# Nanobody mutations against an L-asparaginase N-terminal domain-containing protein

The target is an L-asparaginase N-terminal domain-containing protein.

Target sequence: MDKSHRSQSFSAIENSHGEERDEKLKQDDDQSRAIMLIQTGGTIDKDYPRSIGGYAFEIGSSAAQSILERMNLAMPVEYGSVFRKDSQEINDWDRELLSQVCQASTQSRILITHGTDSMIDTAAYLAKKRLPKTIILTGAFRPEKFKDSDADFNVGVAIGALQTIQIHDVFVAMNGRVYWWNEVTRNQETGQFICKLK

Starting nanobody binder, numbered sequentially along the chain: QGQLVESGGGLVQPGGSLRLSCADAGDFFSLLDKAWYRQAPGKERELVARITKDGSTNYADFVKGRFTISRDNAKSTLYLQMNSLKPEDTAMYYCAREWGATGKTSVILWGQGTRVTVSA

All structures and effects described here come from computational prediction, not measurement, and may not reflect real binding.

## Design 1: Ala101 to Met and Ile108 to Leu

Following these two CDR3 mutations, how does the binder compare with the starting design?

Prediction: It binds worse. Originally, Ala101 rests against target Met36, and Ile108 against Gln100, Val101 and Ala104 on a target helix. The variant cannot be placed reliably, and neither mutation can be blamed alone. The start remains the running best.

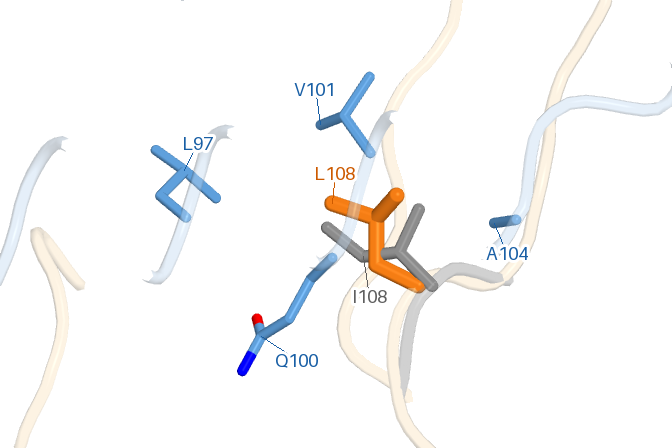
Ile108 to Leu is overlaid on the earlier pose, with the old side chain gray, the new one orange, and target Leu97, Gln100, Val101 and Ala104 blue. The close-ups each come from a single predicted structure, whose polar contacts are dashed; the text counts only contacts that most of the models share.

## Design 2: Arg97 to Glu

Briefly: what does Arg97 to Glu do to binding?

Prediction: It impairs it. Arg97 in CDR3 hydrogen-bonds to target Gln100. Glutamate is shorter and oppositely charged, so it may lose that bond, though its modelled position is uncertain.

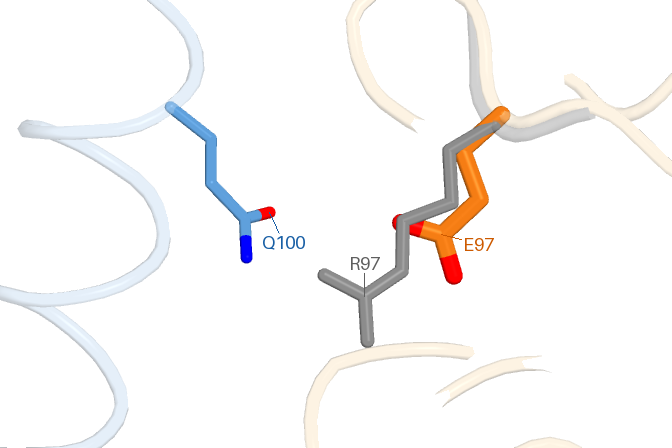
Arg97 to Glu is overlaid on the earlier pose beside target Gln100.

## Design 3: Lys34 to Met

How does the Lys34 to Met variant compare with the running best in affinity?

Prediction: It falls short. Lys34 in CDR1 has no consistent contact with the target, and the variant has no dependable pose, so contacts do not explain the loss.

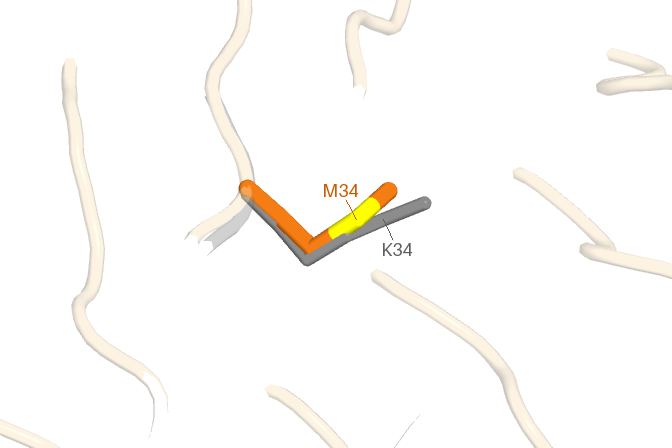
Lys34 to Met is shown with no target residue near enough to draw.

## Design 4: Thr102 to Gly

Following Thr102 to Gly, how does the binder compare with the running best?

Prediction: It binds better and becomes the running best. Thr102 in CDR3 shares a backbone-to-backbone hydrogen bond with Tyr79 on a target strand, whereas glycine only grazes that residue. The reduced contact does not explain the gain, although glycine's flexibility might relieve strain in the loop.

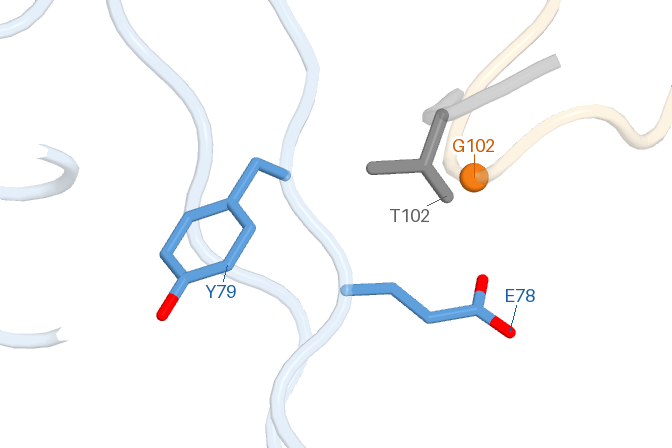
Thr102 to Gly is shown beside target Glu78 and Tyr79.

## Design 5: Gly102 to Arg and Ile108 to Leu

In short, how does this pair of CDR3 mutations affect binding?

Prediction: It impairs it greatly. In the running best, Gly102 brushes target Tyr79 and Ile108 lies against the target helix. The variant has no reliable placement. Arginine's bulk, leucine's different branching or both could be responsible.

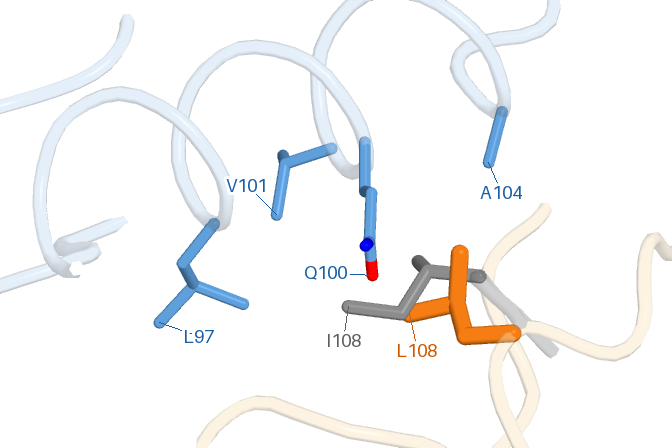
Ile108 to Leu is shown with target Leu97, Gln100, Val101 and Ala104.

## Design 6: Trp99 to Phe

How does the affinity of the Trp99 to Phe variant compare with that of the running best?

Prediction: It falls far short. Trp99 in CDR3 covers target Met36, Gly80, Ser81, Val82 and Val101, and hydrogen-bonds to the Ser81 backbone. The variant's pose is uncertain, but phenylalanine is smaller and lacks the indole NH, so it probably sacrifices both packing and that bond.

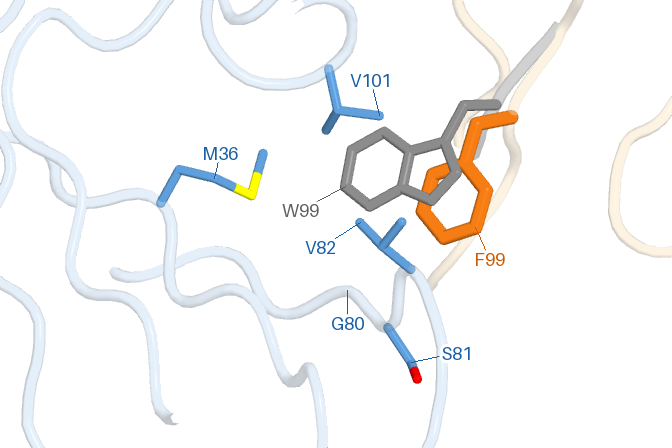
Trp99 to Phe is overlaid on the earlier pose among target Met36, Gly80, Ser81, Val82 and Val101.

## Design 7: Gly100 to Ser and Gly102 to Thr

Following these two CDR3 mutations, how does the binder compare with the running best?

Prediction: It binds better, and both mutations carry forward. Ser100 lightly touches target Gly80, where Gly100 has no lasting contact. Thr102 restores the backbone pairing with target Tyr79 and adds another hydrogen bond to that backbone.

This design differs from the start only by Ser100, yet ranks above it. Serine may therefore help by shaping the loop so that threonine sits better against the strand.

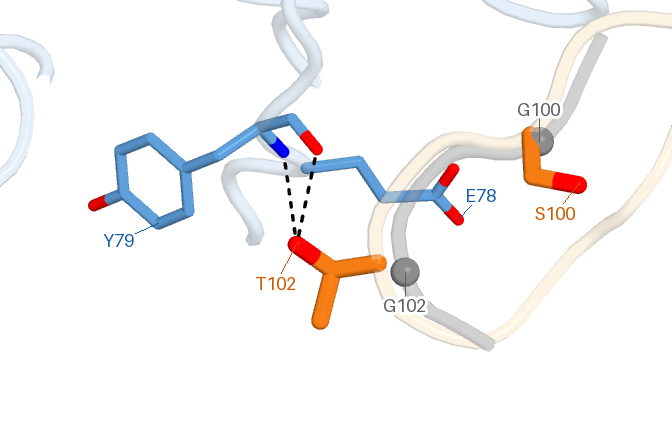
Gly100 to Ser and Gly102 to Thr are shown with target Glu78 and Tyr79.

## Design 8: Thr102 to Arg

Briefly: what does Thr102 to Arg do to binding?

Prediction: It impairs it severely. Thr102 makes two hydrogen bonds to the backbone of target Tyr79, while the arginine variant finds no convincing pose. A long, charged side chain probably fits poorly where a short hydroxyl-bearing one lies close to the strand.

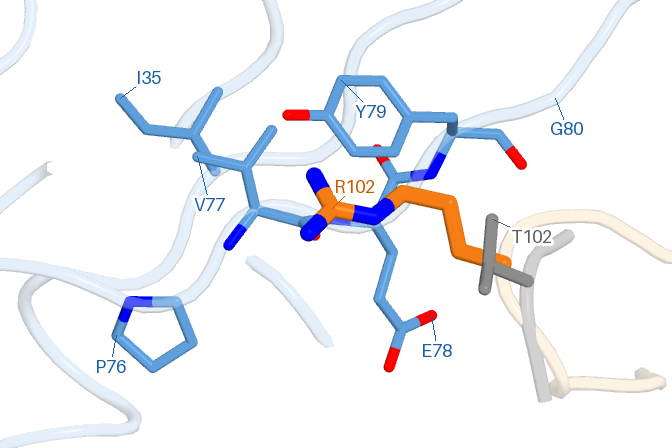
Thr102 to Arg is overlaid on the earlier pose near target Ile35 and Pro76 through Gly80.

## Design 9: Phe28 to Tyr and Val107 to Leu

How does a variant with both mutations compare with the running best in affinity?

Prediction: It falls far short. Phe28 in CDR1 sits against target Trp93 and Leu97, while Val107 in CDR3 just reaches target Ala104. The new contacts cannot be assigned with confidence. Both mutations add bulk, and tyrosine brings a polar hydroxyl to a hydrophobic patch, but their effects cannot be separated.

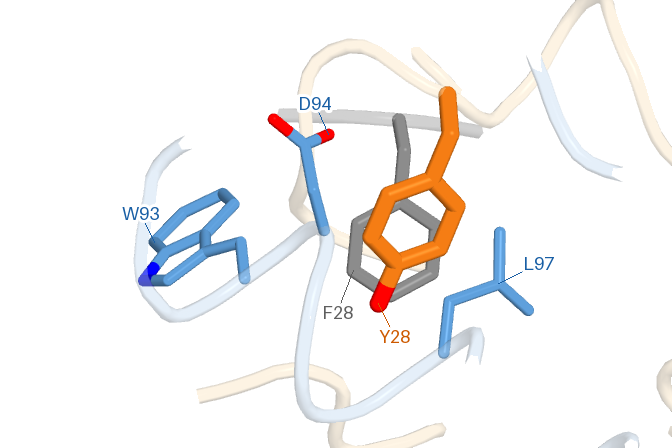
Phe28 to Tyr is shown with target Trp93, Asp94 and Leu97.

## Design 10: Thr102 to Met

Following Thr102 to Met, how does the binder compare with the running best?

Prediction: It binds worse. Methionine lies against target Glu78 and Tyr79, but both of threonine's hydrogen bonds to Tyr79 disappear. Packing alone seems a poor substitute for bonding to this strand's backbone.

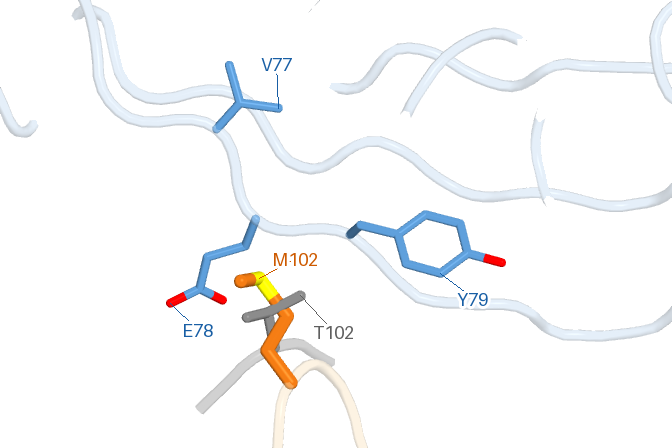
Thr102 to Met is shown with target Val77, Glu78 and Tyr79.

## Design 11: Arg97 to His

In short, how does Arg97 to His affect binding?

Prediction: It impairs it. Arginine's hydrogen bond to target Gln100 is lost, and the shorter histidine makes no persistent contact. Binder Ile108 also stops packing against Gln100, suggesting that arginine's reach helps hold this part of the interface together.

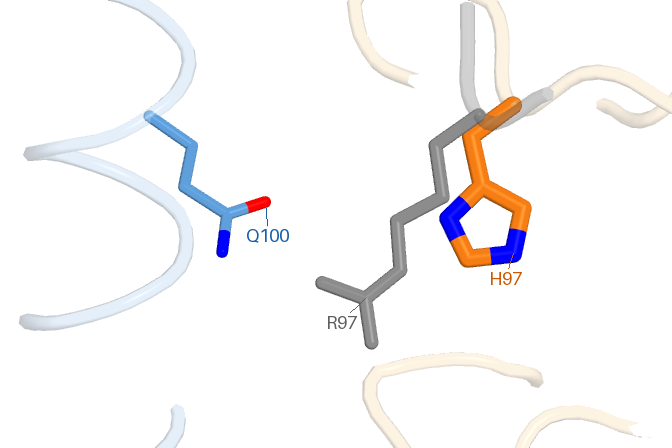
Arg97 to His is shown beside target Gln100.

## Design 12: Phe28 to Val

How does the Phe28 to Val variant compare with the running best in affinity?

Prediction: It outperforms it by a wide margin and takes its place. Valine keeps phenylalanine's contacts with target Trp93 and Leu97, and binder Leu31 now also settles against Leu97. A compact hydrophobic side chain may let CDR1 fit the helix more snugly than an aromatic ring does.

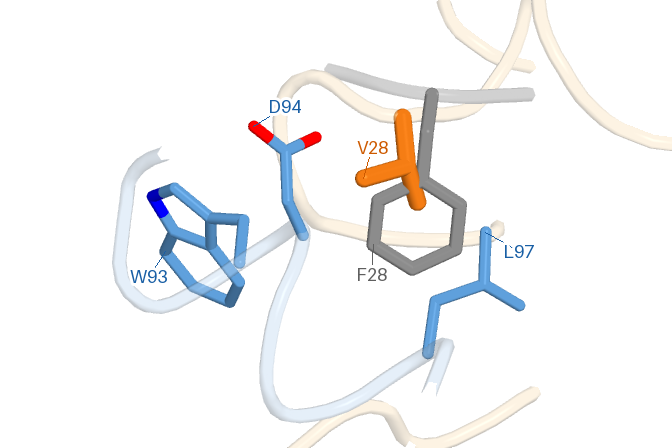
Phe28 to Val is shown with target Trp93, Asp94 and Leu97.

## Design 13: Leu32 to Gln

Following Leu32 to Gln, how does the binder compare with the running best?

Prediction: It binds much worse. Leu32 in CDR1 presses against target Leu97, which glutamine only skims. Binder Val28 gains contact with target Asp94, but this does not compensate. A polar amide probably suits Leu97 poorly.

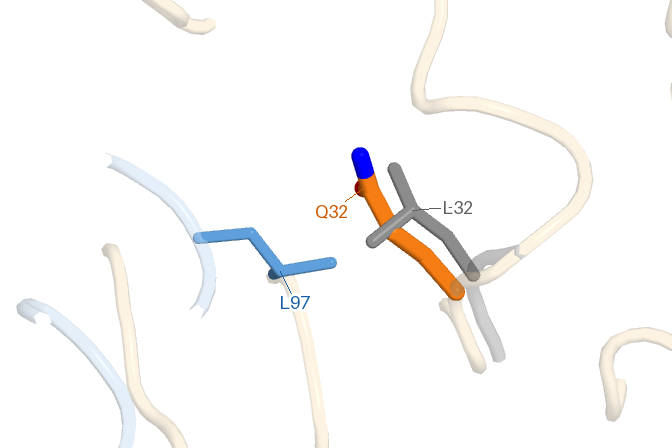
Leu32 to Gln is shown beside target Leu97.

## Design 14: Gly26 to Trp and Asp27 to Met

Briefly: what do these two CDR1 mutations do to binding?

Prediction: They impair it greatly. Gly26 grazes target Trp93, whereas tryptophan lies against target Glu96 and Gln100. Met27 keeps aspartate's contact with Trp93 and removes a negative charge near target Asp94, but loses the hydrogen bond to target Asn91. That loss, or reduced flexibility at position 26, may outweigh the added packing, but neither mutation is tested alone.

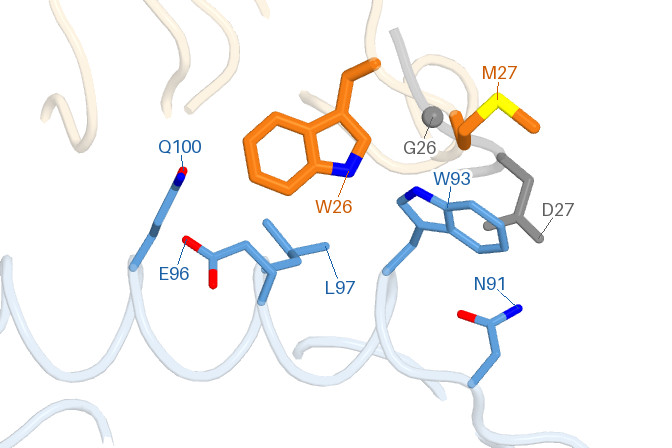
Gly26 to Trp and Asp27 to Met are shown with target Asn91, Trp93, Glu96, Leu97 and Gln100.

## Design 15: Ile108 to Gln

How does the affinity of the Ile108 to Gln variant compare with that of the running best?

Prediction: It falls far short. Ile108 nestles against target Gln100, Val101 and Ala104, and the variant has no trustworthy pose. Glutamine probably struggles to satisfy its amide on this largely nonpolar surface.

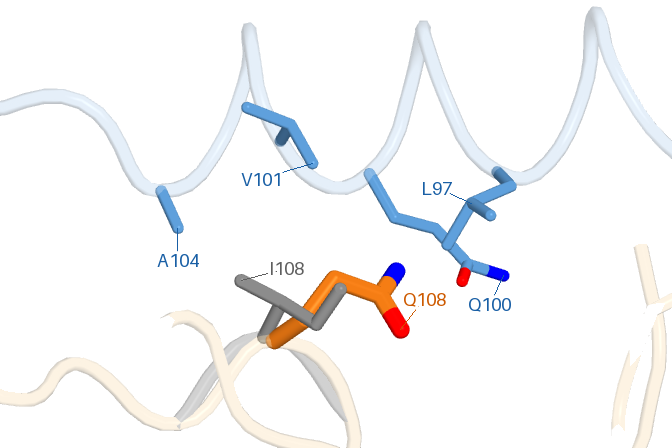
Ile108 to Gln is overlaid on the earlier pose near target Leu97, Gln100, Val101 and Ala104.

## What this target wants from a binder

Design 12 is the best overall and is predicted to bind far better than the start. It carries Phe28 to Val and Gly100 to Ser, with threonine back at position 102.

Final sequence: QGQLVESGGGLVQPGGSLRLSCADAGDVFSLLDKAWYRQAPGKERELVARITKDGSTNYADFVKGRFTISRDNAKSTLYLQMNSLKPEDTAMYYCAREWSATGKTSVILWGQGTRVTVSA

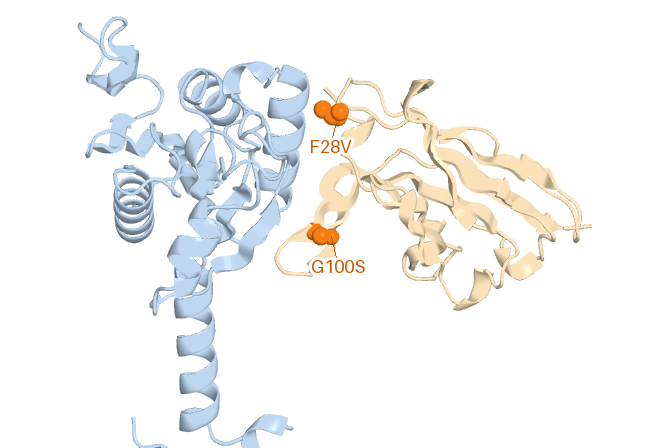
The final complex shows the target in pale blue and the binder in pale orange, with side chains that differ from the start as orange spheres.

Along the target helix, the predictions favor aliphatic binder side chains: compact Val28 against Trp93 and Leu97, Leu31 against Leu97 and nearby Phe83, Leu32 against Leu97, and Ile108 against Gln100, Val101 and Ala104. Hydrogen bonds from Arg97 to target Gln100 and from Asp27 to target Asn91 accompany this packing.

Along the target strands, they favor binder Trp99 for its broad packing and its bond to the Ser81 backbone, with Ala101 retained against Met36. They also favor Ser100 together with Thr102, which bonds to the backbone of target Tyr79. When binder position 100 is glycine, glycine is preferred to threonine at 102.

The predictions disfavor glutamine at binder positions 32 and 108, phenylalanine at 99, the shorter glutamate or histidine at 97, and long side chains at 102. They also favor keeping Lys34 over methionine, even though it makes no regular contact with the target.